User: What surface of the target does this binder cover?

Expert: The target is a DUF1840 domain-containing protein from Betaproteobacteria. The binder, a 71-residue minibinder, covers a largely nonpolar patch formed by strands, nearby loops and part of a helix. Every structure and every verdict on binding here comes from computation, not from measurement.

User: These are the sequences.

Target: MALVIFRSKAAADITMFAENARRIFEILGRPESPRGVITSEQVPDALQQLNAAVEEEKTQLNTGPAGTKNNEPSEPLQARGITFSQRAFPLIEMLRAAQKKGADVTWGT

Starting binder: PSAAEREYMVLEKLIGIQSELQFLKAAGIKDPKLLQRYKNRIDRVAAMIDSEAVRMMKRGLFRAIEIIENN

Predicted starting complex, target first:
């Protein structure tokens, strides 16, 4: 049960379980590191990458149920599980604030 | 449940509150009675276990509320 804490002058700290942060780092094409920074210059690209992953998830969710209406039902509890988009939302909001204020986003300090 | 399981459950609840506060901030909602209910809920949840991670997260959540209040 490891945690990653994201910090920015633009926003309150965001805490995430490391397993969820790993998905974030994969999307950003960054190595998992106990410390790091998304500089203010890198923030717009990071935000675009995360928003693209959110949109991709929305497309997959919309396509799956429509094409399998007569198949066995999905497991209701797992289908109601927390999505990547929901787990990423606080960090996406931090990045938006950081972009607006020209701030860095750091973790592991 | 073990101490580690209790800590995980408490952190999971606090992370849920974190997402709710980010939604309030994004929506521009800063009703003082609602924010006080969040403060009370954070105190109750964090009191379930004494750990450094829970104490740190509690401080971060109160800072998030201060940001909403001052927005």
């Amino acid at each position: 049960m490891a945690l990653v804490i994201f910090r920015s002058k633009a926003a309150a700290d965001i805490t995430m379980f490391a397993e969820n942060a790993r998905r974030i780092f994969e999307i950003l094409g960054r190595p998992e590191s106990p410390r790091g920074v998304i500089t203010s210059e890198q923030v717009p690209d990071a935000l675009q990458q995360l928003n693209a992953a959110v949109e991709e998830e929305k497309t997959q969710l919309n396509t799956g149920p429509a094409g399998t209406k007569n198949n066995e039902p999905s497991e209701p509890l797992q289908a109601r599980g927390i999505t990547f988009s929901q787990r990423a939302f606080p960090l996406i909001e931090m990045l938006r604030a950081a972009q607006k204020k020209g701030a860095d986003v750091t973790w592991g300090t | 449940p073990s101490a580690a399981e209790r800590e995980y459950m408490v952190l999971e609840k606090l992370i849920g509150i974190q997402s709710e506060l980010q939604f309030l901030k994004a929506a521009g909602i800063k009703d003082p009675k609602l924010l006080q209910r969040y403060k009370n809920r954070i105190d109750r949840v964090a009191a379930m276990i004494d750990s450094e991670a829970v104490r740190m997260m509690k401080r971060g959540l109160f800072r998030a509320i201060e940001i909403i209040e001052n927005n």

Where do they meet?

Expert: Mostly along the binder's first helix. Its Tyr8, Leu11, Glu12 and Ile15 gather around target Phe17, its Gln18 lies against target Ile14 and Thr15, and its Gln22 reaches target Ile14, Phe89 and Pro90. From the binder's third helix, Met57 meets target Thr15 and Ile67 meets target Ala12. Each mutant is built on the running best and compared with it.

User: What does Ile15Thr + Ala64Tyr do?

Expert: This mutant is a much poorer predicted binder, with no reliable pose. Binder Ile15 rests on target Phe17, while binder Ala64 only grazes target Ala12. Threonine offers the aromatic ring less nonpolar surface, and tyrosine may be too bulky, but their effects cannot be separated.

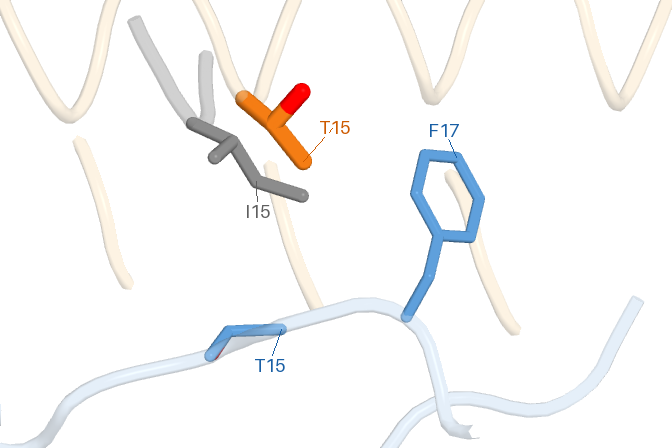
Ile15Thr near target Thr15 and Phe17, with the old side chain gray, the new one orange and target residues blue. Dashes in these pictures mark polar contacts in a single prediction; the text goes by what most predictions agree on, which may be fewer bonds.

User: And Glu12Leu + Gln18Glu?

Expert: It is also a much poorer predicted binder, and its placement is uncertain. Binder Glu12 lies against target Phe17, and binder Gln18 hydrogen-bonds to the backbone of target Thr15. Glutamate keeps glutamine's shape but adds a charge and cannot donate a hydrogen bond, which may matter, though Glu12Leu could contribute.

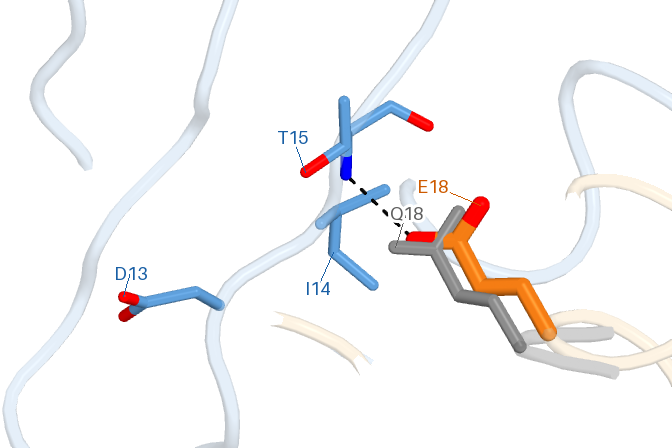
Gln18Glu beside target Asp13, Ile14 and Thr15.

User: How about Leu11Phe + Gln18Leu?

Expert: The pair makes a far poorer predicted binder, without a dependable pose. Binder Leu11 fits against target Met1, Leu3 and Phe17, where a rigid ring might crowd. At binder position 18, a leucine side chain cannot form the hydrogen bond.

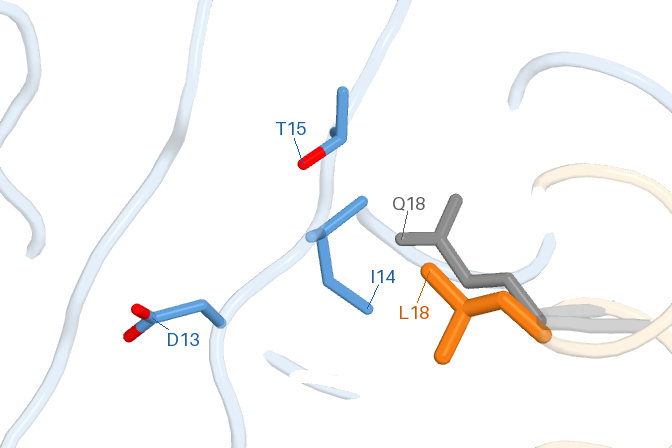
Gln18Leu overlaid on the earlier design's pose, with target Asp13, Ile14 and Thr15.

User: What about Arg63His?

Expert: Predicted binding is about the same. Binder Arg63, in the third helix, has no lasting contact with the target, and histidine just brushes target Ala12, so little is lost or gained. The starting design remains the running best.

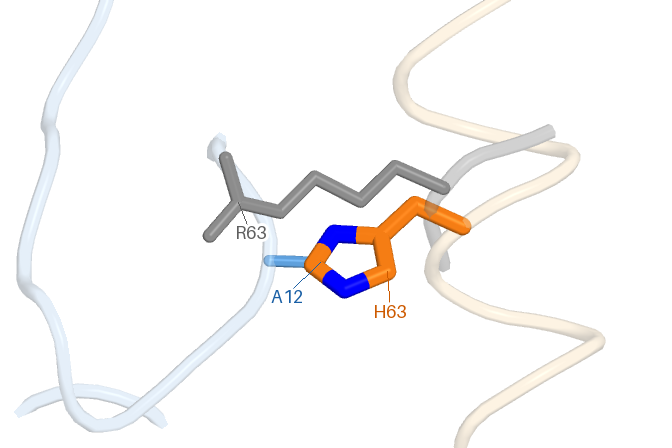
Arg63His near target Ala12.

User: How does Gln18Leu + Ile67Phe fare?

Expert: It is a much poorer predicted binder, and no trustworthy pose emerges. Binder position 18 again loses its amide, while a larger ring replaces binder Ile67 against the loop residue Ala12 of the target. Either could disturb the fit.

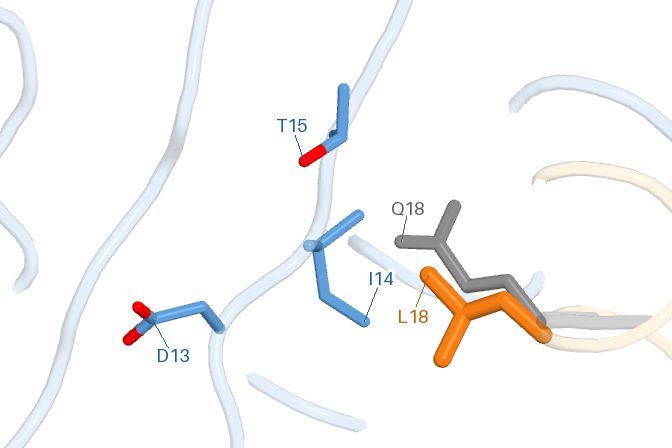
Gln18Leu superimposed on the earlier design's pose, beside target Asp13, Ile14 and Thr15.

User: And Glu7Phe + Gln18Tyr?

Expert: Again the mutant is a far poorer predicted binder that cannot be placed with confidence. Binder Glu7 has no persistent target contact to lose, so suspicion falls on binder position 18, where tyrosine is probably too long to reproduce glutamine's hydrogen bond.

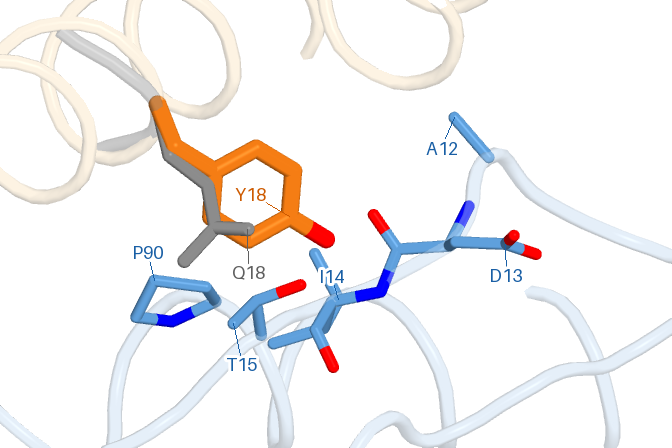
Gln18Tyr laid onto the earlier design's pose, with target Ala12, Asp13, Ile14, Thr15 and Pro90.

User: What happens with Ser19Thr + Phe23Gly?

Expert: This is a better predicted binder, and it becomes the running best. Binder position 19 lightly touches target Gln86, Phe89 and Pro90 both before and after, and binder position 23 stays marginal to target Phe89. The contacts do not explain the gain, and neither substitution can be credited alone.

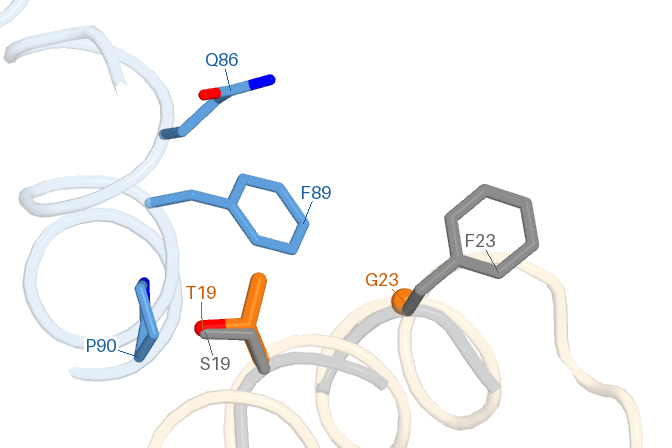
Ser19Thr + Phe23Gly facing target Gln86, Phe89 and Pro90.

User: What of Gln18Asn + Ala64Thr?

Expert: The result is a much poorer predicted binder with an unresolved pose. Asparagine keeps the amide of binder Gln18 but is one carbon shorter, so it may not reach the backbone of target Thr15. Threonine also adds a branch at binder position 64, near target Ala12.

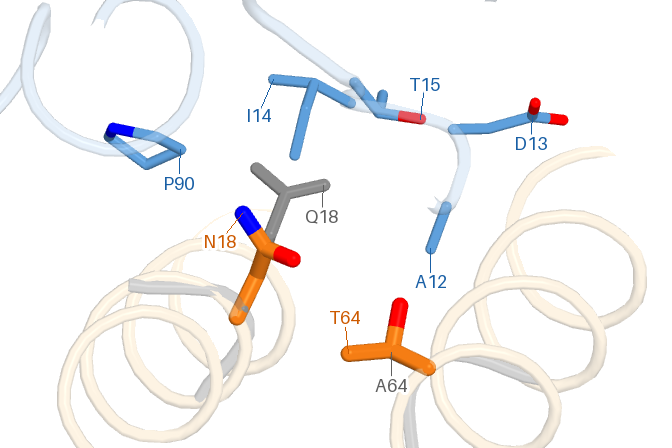
Gln18Asn + Ala64Thr on the earlier design's pose, with target Ala12, Asp13, Ile14, Thr15 and Pro90.

User: And Arg63His on the present running best?

Expert: It is a comparable predicted binder and is not kept. Binder His63 now settles against target Ala12, which the arginine does not, and binder Glu7 picks up target Met1. These peripheral contacts seem to add little.

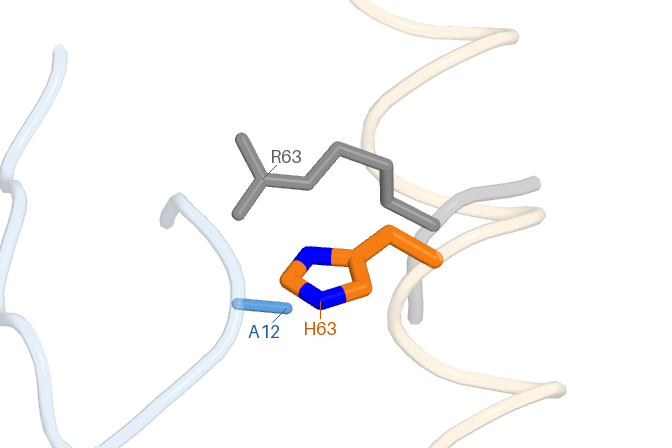
Arg63His beside target Ala12.

User: What does Gln22Trp do?

Expert: It yields a better predicted binder, the new running best. Glutamine at binder position 22 meets target Ile14, Phe89 and Pro90. Tryptophan keeps these and extends to target Ala11, Ala12, Glu93 and Met94. The gain belongs to this substitution alone, plausibly because the broad ring covers a mostly nonpolar area between the target's loop and helix.

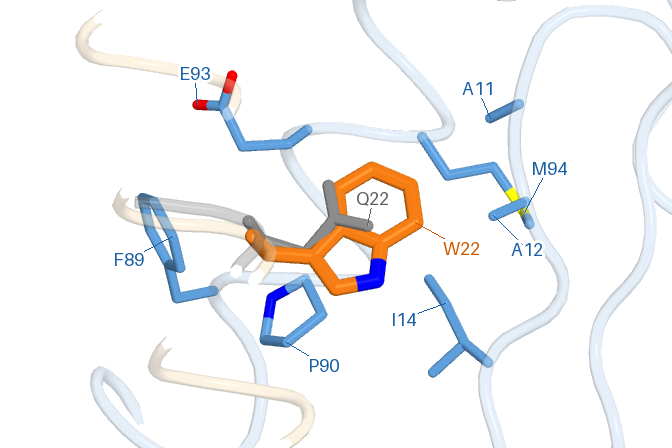
Gln22Trp among target Ala11, Ala12, Ile14, Phe89, Pro90, Glu93 and Met94.

User: How about Gln18Leu + Trp22Tyr?

Expert: That mutant is a far poorer predicted binder. Binder Leu18 still meets target Ile14 but loses both the packing and the hydrogen bond with target Thr15. Binder Tyr22 gives up target Ala11 and Met94, although it hydrogen-bonds to the backbone of target Ala12. Binder Ile15 also gains contact with target Thr15, but these additions apparently do not offset the losses.

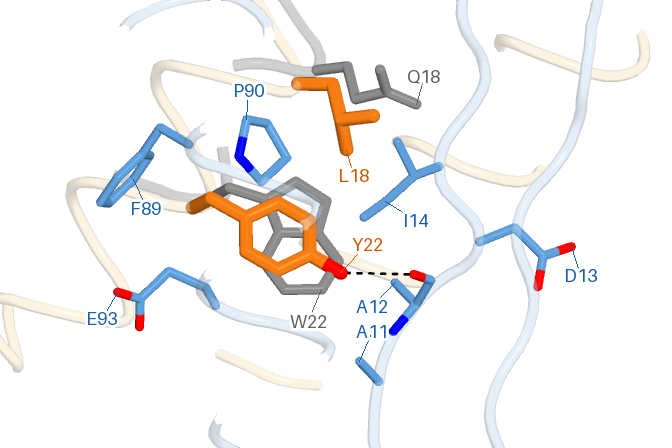
Trp22Tyr + Gln18Leu with target Ala11, Ala12, Asp13, Ile14, Phe89, Pro90 and Glu93.

User: And Gln18His + Ala64Ile?

Expert: Here too we have a much poorer predicted binder, lacking a credible pose. Histidine can form hydrogen bonds, but its ring may not reach the backbone of target Thr15 as flexible binder Gln18 does. Added bulk at binder position 64, beside target Ala12, could also play a part.

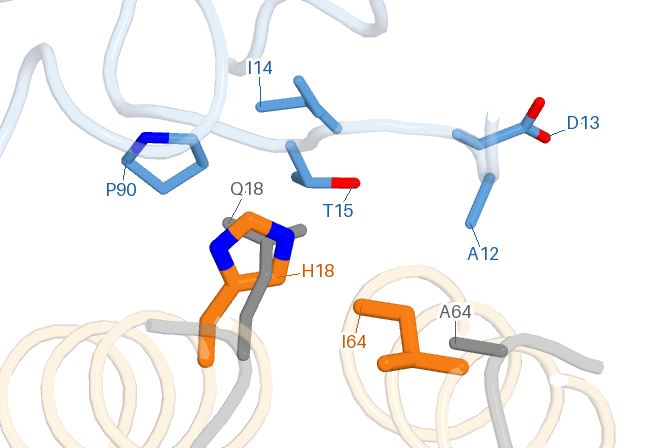
Gln18His + Ala64Ile near target Ala12, Asp13, Ile14, Thr15 and Pro90.

User: What about Arg63Phe + Ala64Val?

Expert: It is neither a better nor a poorer predicted binder, so the running best stands. Binder Arg63 skims target Asp13 in this design, whereas phenylalanine leans on target Ala12. Binder Val64 only grazes that alanine, as Ala64 does. Since a branched residue is tolerated here, position 18 looks the likelier cause in the mutants that change both 18 and 64.

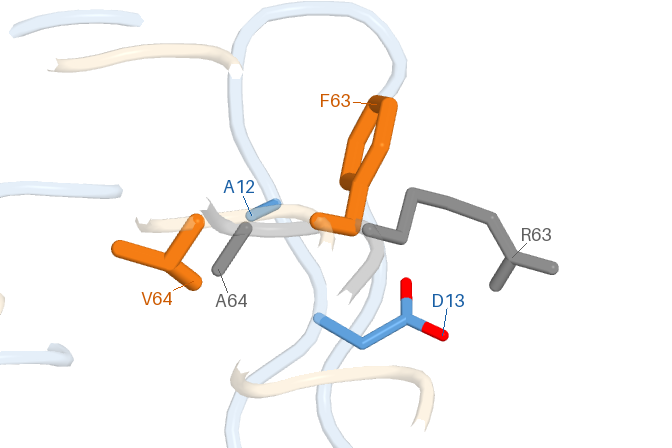
Arg63Phe + Ala64Val beside target Ala12 and Asp13.

User: How does Glu12Asp + Trp22Ser turn out?

Expert: It is a better predicted binder and takes over as the running best. Binder Asp12 stays against target Phe17, like the glutamate it replaces. Binder Ser22 retains only target Phe89 and Pro90 from tryptophan's broad footprint. The contacts do not account for the gain, and either substitution may be responsible, but a large ring at position 22 is evidently not required.

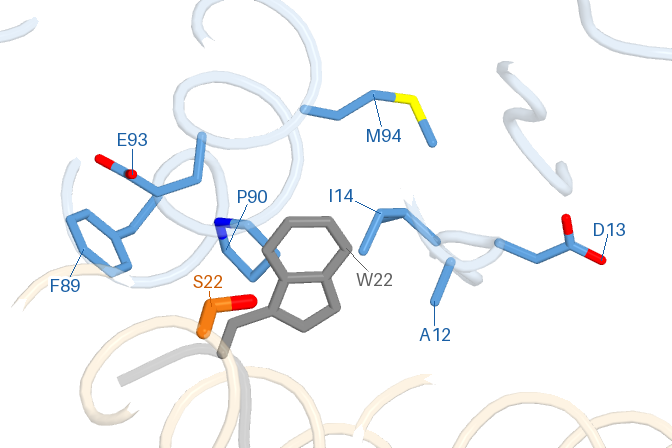
Trp22Ser with target Ala12, Asp13, Ile14, Phe89, Pro90, Glu93 and Met94.

User: And Ala4Leu + Tyr8Trp?

Expert: Predicted binding is essentially unchanged, and neither substitution is carried forward. Binder position 4 makes no stable target contact with either side chain. Binder Trp8 covers target Met1 and Phe17 just as tyrosine does, suggesting that either ring serves.

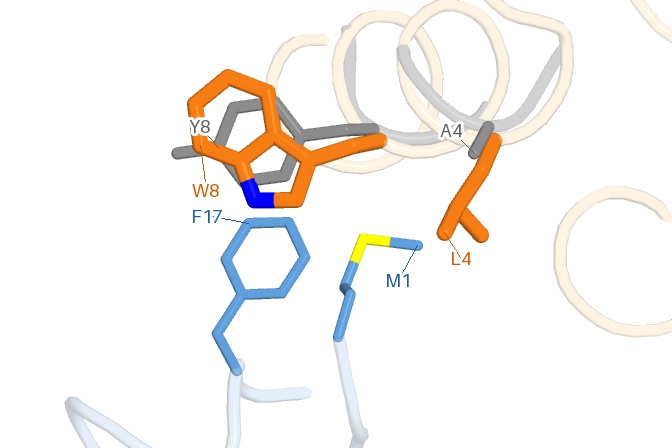
Tyr8Trp + Ala4Leu, with target Met1 and Phe17.

User: What does Tyr8Trp + Ile15Asn do?

Expert: This mutant is a poorer predicted binder. Binder Trp8 still covers target Met1 and Phe17, but binder Asn15 only skims target Thr15, Met16 and Phe17, where isoleucine presses on the Phe17 ring. Binder Gln18 also loses its packing against target Thr15. A new salt bridge from binder Asp12 to target Arg87 and a hydrogen bond from binder Thr19 to the backbone of target Gln86 do not compensate. Because Tyr8Trp is tolerated alongside Ala4Leu, the polar asparagine is the likelier cause.

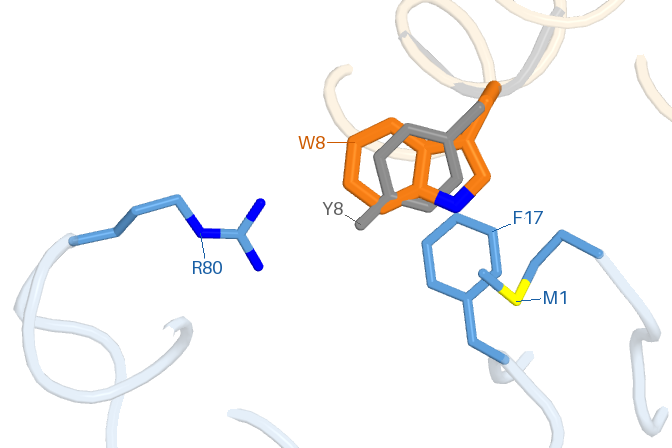
Tyr8Trp near target Met1, Phe17 and Arg80.

User: Which design is best overall?

Expert: The one carrying Glu12Asp + Ser19Thr + Gln22Ser + Phe23Gly relative to the start. It is a far better predicted binder than the starting design, with a confidently modelled interface.

Final binder: PSAAEREYMVLDKLIGIQTELSGLKAAGIKDPKLLQRYKNRIDRVAAMIDSEAVRMMKRGLFRAIEIIENN

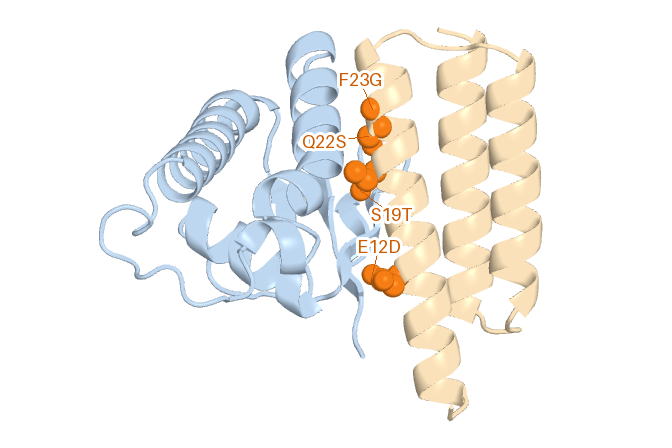
The whole final complex, with the target pale blue, the binder pale orange and side chains that differ from the start as orange spheres.

User: So what does this target want from a binder?

Expert: The predictions favor nonpolar cover for target Phe17 and its neighbors Met1 and Leu3: an aromatic ring at binder position 8, leucine at 11 and isoleucine at 15, with aspartate or glutamate alongside at 12. They also favor binder Gln18, hydrogen-bonded to the backbone of target Thr15. Every mutant replacing it is a much poorer predicted binder, though each carries a second substitution.

Facing the target's helix, they favor binder Thr19 and Gly23, tested only together. Binder position 22 can be large or small, with tryptophan improving on glutamine and serine, paired with Asp12, doing better still. Binder Met57 and Ile67 supply nonpolar support against target Thr15 and Ala12.

The predictions argue against replacing binder Gln18 or putting a polar residue at binder position 15, and they show no reward for extra contact from binder position 63.